Side-chain swaps in a minibinder for 2-dehydro-3-deoxy-phosphogluconate aldolase

The target is 2-dehydro-3-deoxy-phosphogluconate aldolase from Zophobas morio, possibly just one domain of it.

Target sequence: MSNIQKHFEEFSKSKISVIVRTNDYDHALKIIEGSAKGGIKFVEITLTIPNALKLIKEATTKFPDLAIGAGTVMNIAEAKESLEAGATYLVSPICDLELLR

Starting binder: HTLIVKAIAEAPTADGKGLITITITIRIEDKSDIVVLRKGIKATEYWIEAFKDNPRLKEIVRRVRAMKKFLEDVLEAVKAQ

This is the structural model for those sequences.
Amino acid sequence: MSNIQKHFEEFSKSKISVIVRTNDYDHALKIIEGSAKGGIKFVEITLTIPNALKLIKEATTKFPDLAIGAGTVMNIAEAKESLEAGATYLVSPICDLELLR
Amino acid sequence: HTLIVKAIAEAPTADGKGLITITITIRIEDKSDIVVLRKGIKATEYWIEAFKDNPRLKEIVRRVRAMKKFLEDVLEAVKAQ
Repeated sequence: MSNIQKHFEEFSKSKISVIVRTNDYDHALKIIEGSAKGGIKFVEITLTIPNALKLIKEATTKFPDLAIGAGTVMNIAEAKESLEAGATYLVSPICDLELLR
Repeated sequence: HTLIVKAIAEAPTADGKGLITITITIRIEDKSDIVVLRKGIKATEYWIEAFKDNPRLKEIVRRVRAMKKFLEDVLEAVKAQ
């Protein structure tokens, strides 16, 4: 609860975010890197990226000041895996995911 | 007044087998938020530098350059307020 509240407050104060969709792992990582170097703290990557969970782990390790979000989360298993990989927020095109309740 | 700036750079890869989409969303409430626009512009500069020498990515680079120009225009408009 307190970590979620703190993250929401930080997201509101940042006023900028990036969403990355691509089918190439290395391109995604370079976009994440450029976002970090530009000073953007909130970067969402879609789980449709090949090896997205590995990418989340690598990005959170290399850029510890970023909040990496997992996008296109379609079920609870993907949500849990993304959080375990280091994602700090989740985005779903389906608002009826039970984890959002 | 709050200004929401949403800019999208989207292009297929040269082989036609993929699509790269980069979306920036920025919220501007007053002139002090020009620093946020500068962050977006700087990120576009790093993306261009990372991709400019890859001939398979010419289209996305063109779109990111357009995104950069758009953010620069918004920056100047906000500064003129």

None of these binders has been made or assayed, so every structure and outcome is a computed prediction.

The first candidate swaps I20->M and T25->I in the binder's second strand and V36->N in its first helix. I20 rests on target T22, T25 pairs backbone to backbone with target S17, and V36 touches target K15 and I16. Predicted affinity increases, making this the current lead. M20 now also reaches target I31, I25 keeps the pairing, and N36 retains only target I16. Binder loop residues T13 and D15 gain hydrogen bonds to target N23. Methionine's longer nonpolar reach may help, though no swap is isolated.

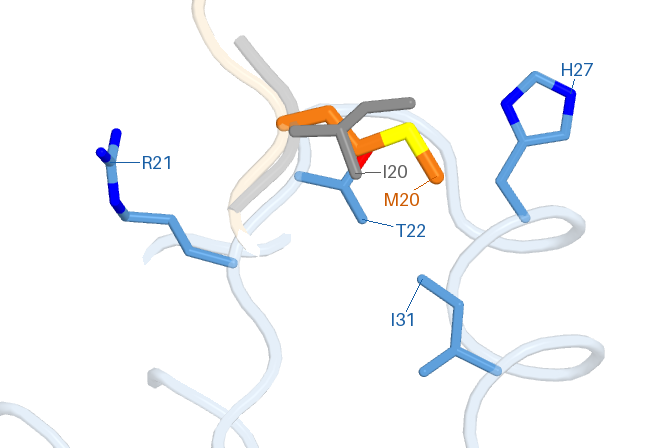
I20->M near target T22, H27 and I31, with the old side chain gray, the new one orange and target residues blue. These views use one predicted model apiece and draw its polar contacts as dashes; the description keeps to bonds found in a majority of the models.

The next candidate combines M20->S with A43->S in the first helix. M20 lies against target T22 and I31, while A43 only grazes target G34, S35, G38 and I40. The pair is predicted to impair binding and is dropped. S20 hydrogen-bonds to target T22 and H27, and S43 to the backbone of target G34, while binder A50 leaves target K30. The new bonds probably fail to repay the lost nonpolar packing and the cost of taking hydroxyls out of water.

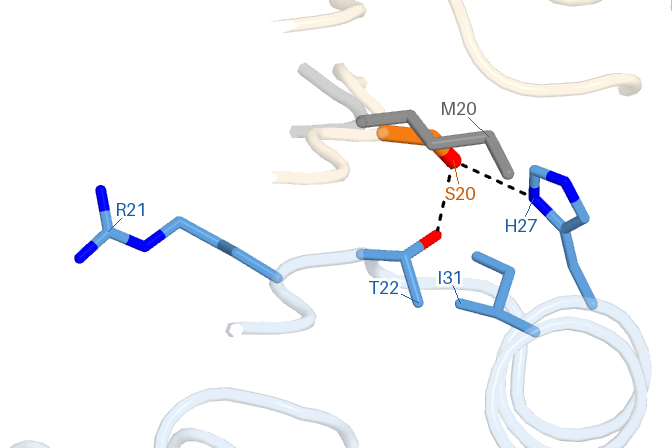
M20->S with target R21, T22, H27 and I31.

D33->E, A50->E and F51->W all fall in the first helix. D33 forms a salt bridge with target K15, A50 touches target K30, and F51 sits against target H27, K30 and I31. This is a far poorer predicted binder, so the current lead stays. E33 keeps its salt bridge and E50 adds one to target K30, but W51 loses target H27, and binder W47 loses target V18 and S35. The larger side chains may unseat the helix, at a cost the added charge pair cannot cover.

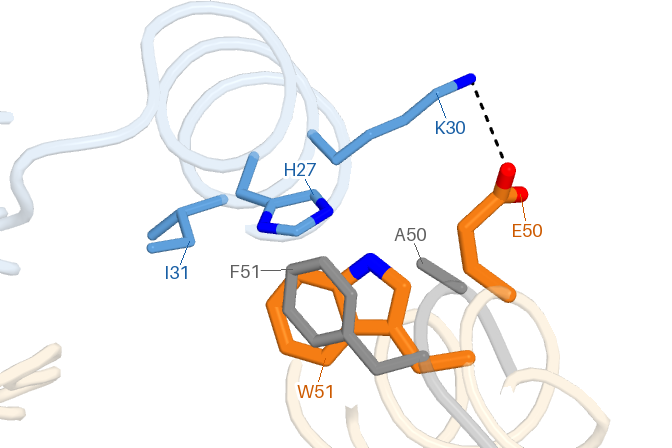
F51->W and A50->E with target H27, K30 and I31.

On the same helix, a candidate makes G40->W, Y46->H and W47->F. G40 skims target I16 and I40, and Y46 covers target G34, K37 and G38. W47 contacts target V18, I31, G34 and S35 and hydrogen-bonds to the I31 backbone. Predicted affinity decreases sharply, and the swaps are discarded. No reliable pose emerges, so there are no new contacts to read. A tryptophan may simply not fit where a glycine already approaches the target, but the other swaps could contribute.

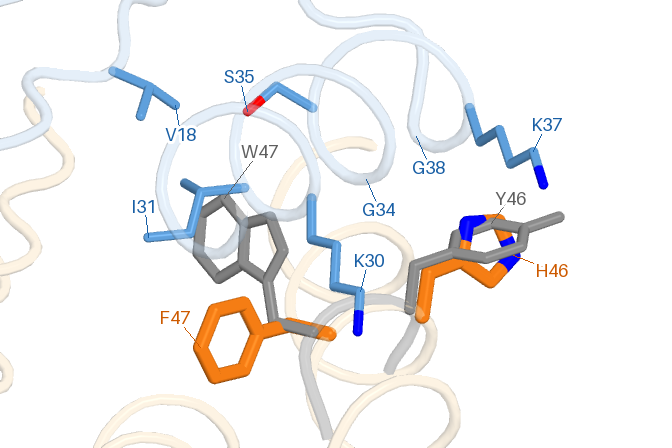
W47->F and Y46->H, overlaid on the earlier design's pose, with target residues including V18, I31, G34 and K37.

I28->V shortens a second-strand residue that has no lasting contact with the target. Predicted binding is about unchanged, and the current lead keeps I28. Valine makes no steady contact either, and both branched side chains suit a strand.

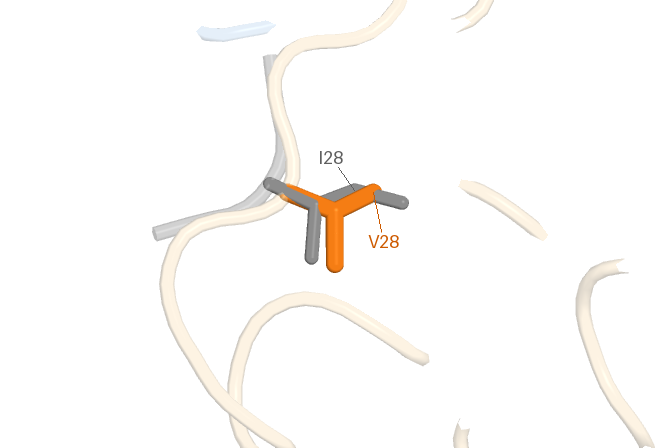
I28->V, with no target residue near enough to draw.

M20->L, R27->H and L57->A come together. M20 touches target T22 and I31, and loop residue L57 touches target H27. R27, in the second strand, lies along target K15, pairs with its backbone and hydrogen-bonds to the backbone of target S14. Predicted affinity holds about level, and the swaps are not kept. L20 preserves methionine's contacts and adds target H27, which A57 no longer reaches. The new histidine keeps target K15 but loses the S14 bond, and the binder loop around T13 trades target N23 for D24 and H27. Gains and losses may cancel, with leucine apparently able to fill the nonpolar role at position 20.

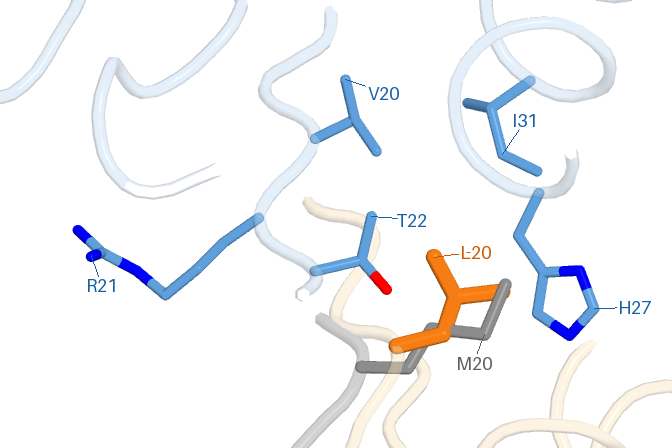
M20->L with target V20, R21, T22, H27 and I31.

Another candidate carries R27->Q, K42->G and A43->K. R27 holds target S14 and K15, helix residue K42 leans on target G38, and A43 sits just off target G34, S35, G38 and I40. The set is predicted to impair binding severely and is abandoned. The model cannot place this binder with confidence. Plausibly, lysine is too long for the space at position 43, and glycine at 42 both removes a contact and weakens the helix.

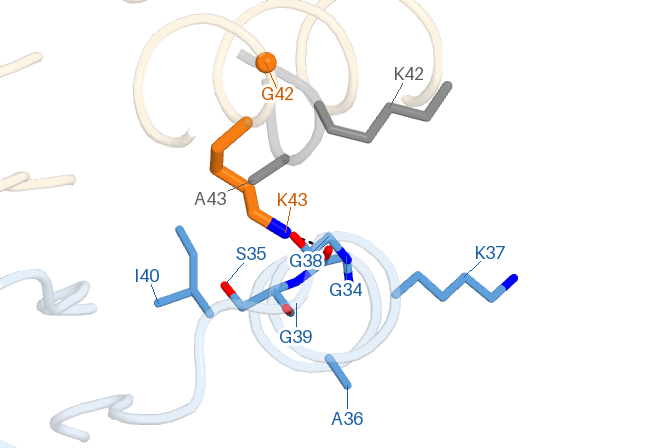
A43->K and K42->G beside the target stretch from G34 to I40.

L3->R changes a first-strand residue that makes no steady contact with the target. The candidate is a better predicted binder and becomes the current lead. R3 also stays clear of the target, so the contacts do not explain the gain.

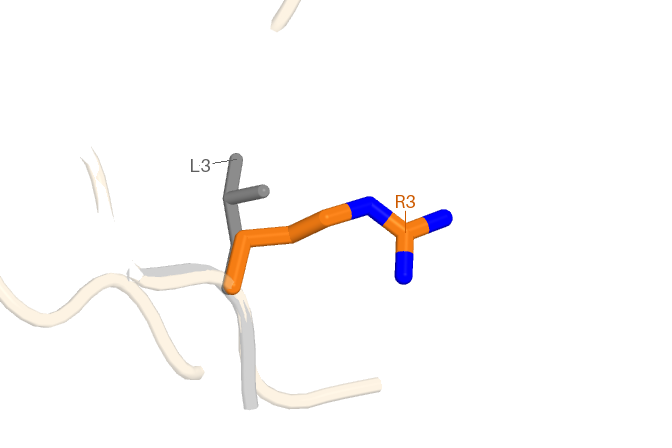
L3->R, with no target residue within drawing range.

G40->A in the first helix is paired with F70->K in the second. G40 lightly brushes target I16 and I40, and F70 has no regular target contact. Predicted affinity increases, and both swaps join the current lead. A40 still only brushes those isoleucines and K70 makes no steady contact, while binder R27 picks up a hydrogen bond to the backbone of target S14. Alanine favors a helix more than glycine does and may steady this one, although the lysine could equally be responsible.

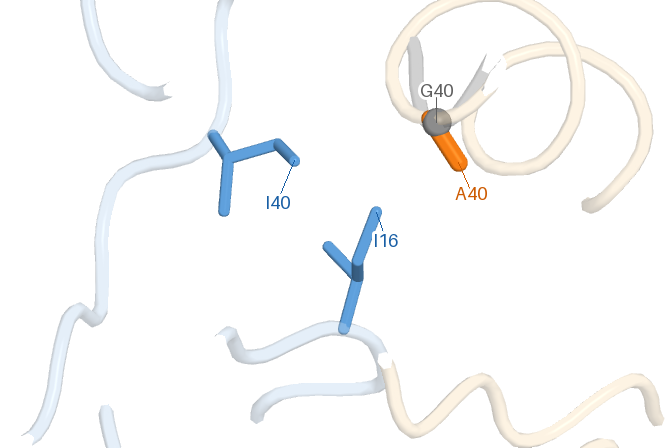
G40->A with target I16 and I40.

Y46->L replaces the ring that lies over target G34 and K37. The swap is predicted to leave binding much as it is, and Y46 stays. Leucine covers the same residues, though binder W47 loses target S35 and binder R27 loses a bond to the backbone of target K13. Nonpolar bulk seems sufficient here, with no need for the ring or its hydroxyl.

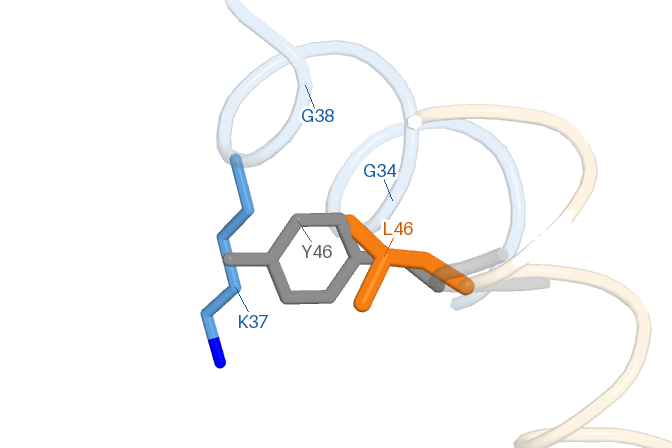
Y46->L with target G34, K37 and G38.

D15->E lengthens the binder loop residue that hydrogen-bonds to target N23. The result is a comparable predicted binder and is not adopted. E15 and binder T13 both let go of target N23, but binder K17 gains a backbone hydrogen bond to it, and M20 reaches target H27. The loop appears to have interchangeable ways of meeting this asparagine.

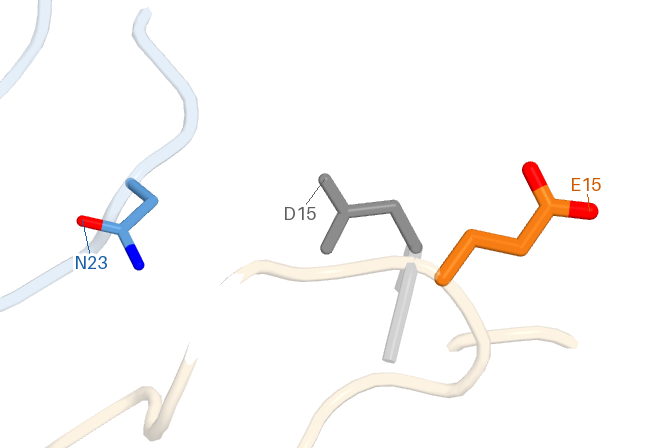
D15->E with target N23.

W47->F is now tried alone. The tryptophan spans target V18, I31, G34 and S35 and hydrogen-bonds to the I31 backbone. Predicted affinity stays about the same, and the current lead retains W47. Phenylalanine gives up target V18 and the hydrogen bond but still covers I31, G34 and S35. A nonpolar ring on this patch appears to be what matters, and the earlier loss of pose more likely involves G40->W or Y46->H.

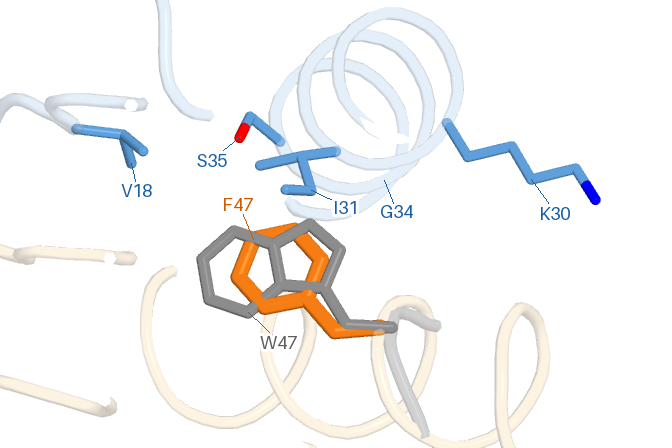
W47->F with target V18, K30, I31, G34 and S35.

A further candidate makes I24->N, Y46->N and W47->Y. I24, in the second strand, has glancing contact with target I16, S17 and V18. Y46 lies on target G34 and K37, and W47 on target V18, I31, G34 and S35. Predicted affinity decreases steeply, and none of the swaps is kept. N24 slips away from target I16, and N46 hydrogen-bonds to the backbone of target G34 but loses K37. Y47 hydrogen-bonds to target S35 while losing V18 and the bond to I31. Since leucine at 46 and phenylalanine at 47 are each tolerated, the likely problem is added polarity in a largely nonpolar interface, though the blame cannot be divided.

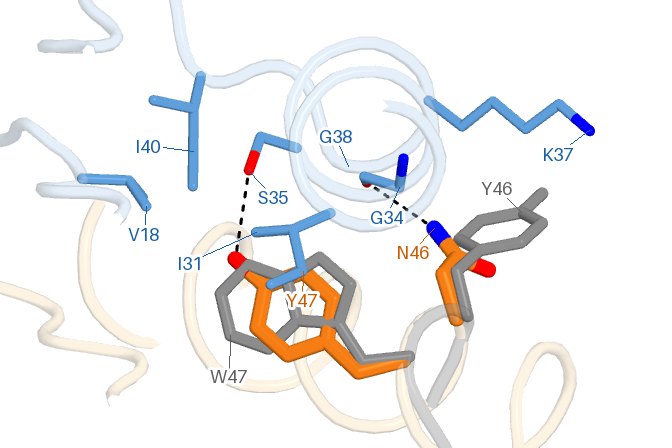
W47->Y and Y46->N with target residues including V18, I31, G34, S35 and K37.

T13->S removes a methyl group from a binder loop residue that both touches and hydrogen-bonds to target N23. Predicted binding shows no real change, so T13 remains. Serine keeps the hydrogen bond without the packing, which suggests the methyl adds little.

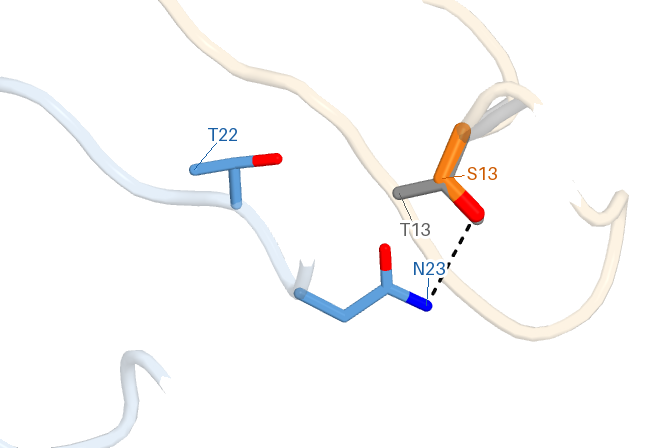
T13->S with target T22 and N23.

I26->L and N36->T alter a strand residue and a helix residue that both rest on target I16. The candidate is neither a better nor a poorer predicted binder, and the current lead stands. Both new residues keep that contact, T36 adds target K15, and minor contacts shift nearby. This part of the site seems to accept several side chains of moderate size.

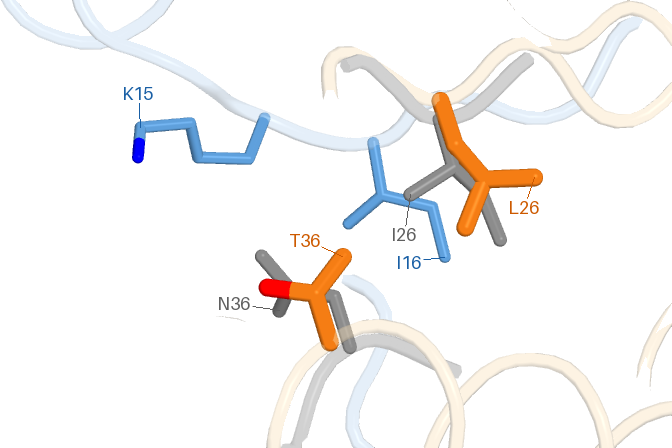
N36->T and I26->L with target K15 and I16.

A40->L enlarges the helix residue that just reaches target I16 and I40. Predicted affinity is essentially unmoved, and alanine is retained. L40 packs properly against both isoleucines, but binder I26 loses target I16, and binder T13 loses its hydrogen bond to target N23. There is apparently room for leucine, though it may merely take over contact that a neighbor already supplies.

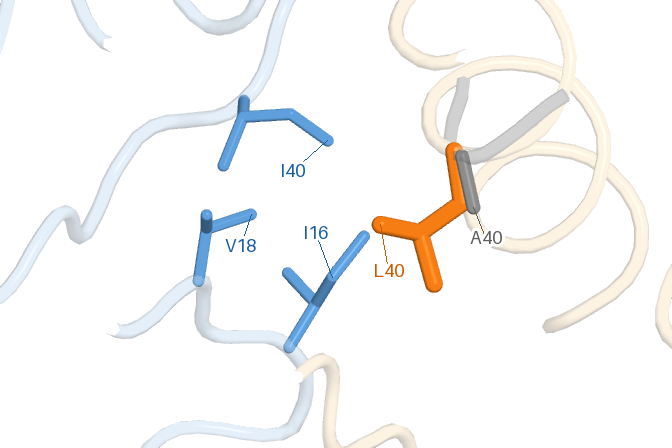
A40->L with target I16, V18 and I40.

The best design overall carries L3->R, I20->M, T25->I, V36->N, G40->A and F70->K. It is a far better predicted binder than the starting design, and its interface is modelled with confidence.

Final binder: HTRIVKAIAEAPTADGKGLMTITIIIRIEDKSDIVNLRKAIKATEYWIEAFKDNPRLKEIVRRVRAMKKKLEDVLEAVKAQ

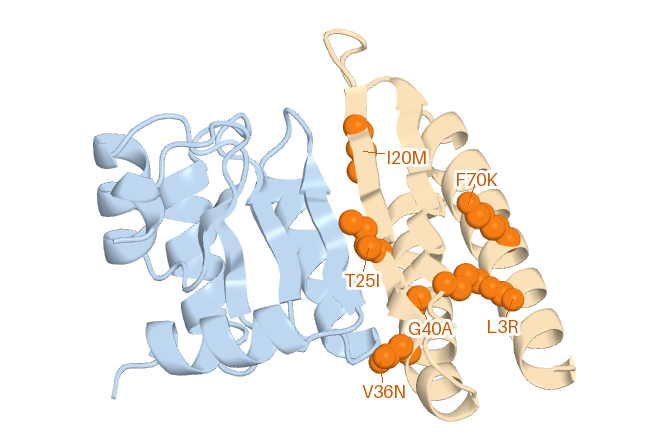
The final complex, with the target pale blue, the binder pale orange and side chains that differ from the start as orange spheres.

The predictions favor a binder that extends the target's strand and lays a helix alongside it. Binder positions 21, 23, 25 and 27 pair through their backbones with target R21, I19, S17 and K15, and side chains can vary at 25 and 27. Target I31 and its surroundings call for nonpolar cover: methionine or leucine at binder position 20, isoleucine at 22, tryptophan or phenylalanine at 47, and phenylalanine at 51. Tyrosine or leucine at 46 lies over target G34 and K37, and isoleucine or leucine at 26 meets target I16. At the edges, binder E29 and D33 complement the charge of target K15, while the binder loop's hydrogen bonds to target N23 can rearrange at little predicted cost.

Alanine suits binder positions 40, 43 and 50, and leucine is also tolerated at 40. The changes to avoid, all seen only in combination, are polar replacements at 20, 24, 46 and 47, tryptophan at 40 or 51, glycine at 42, serine or lysine at 43, and glutamate at 50. Candidates that gain hydrogen bonds or a salt bridge while giving up nonpolar packing are poorer predicted binders. Positions away from the interface also deserve a look, since arginine at 3 improves predicted binding without any steady target contact.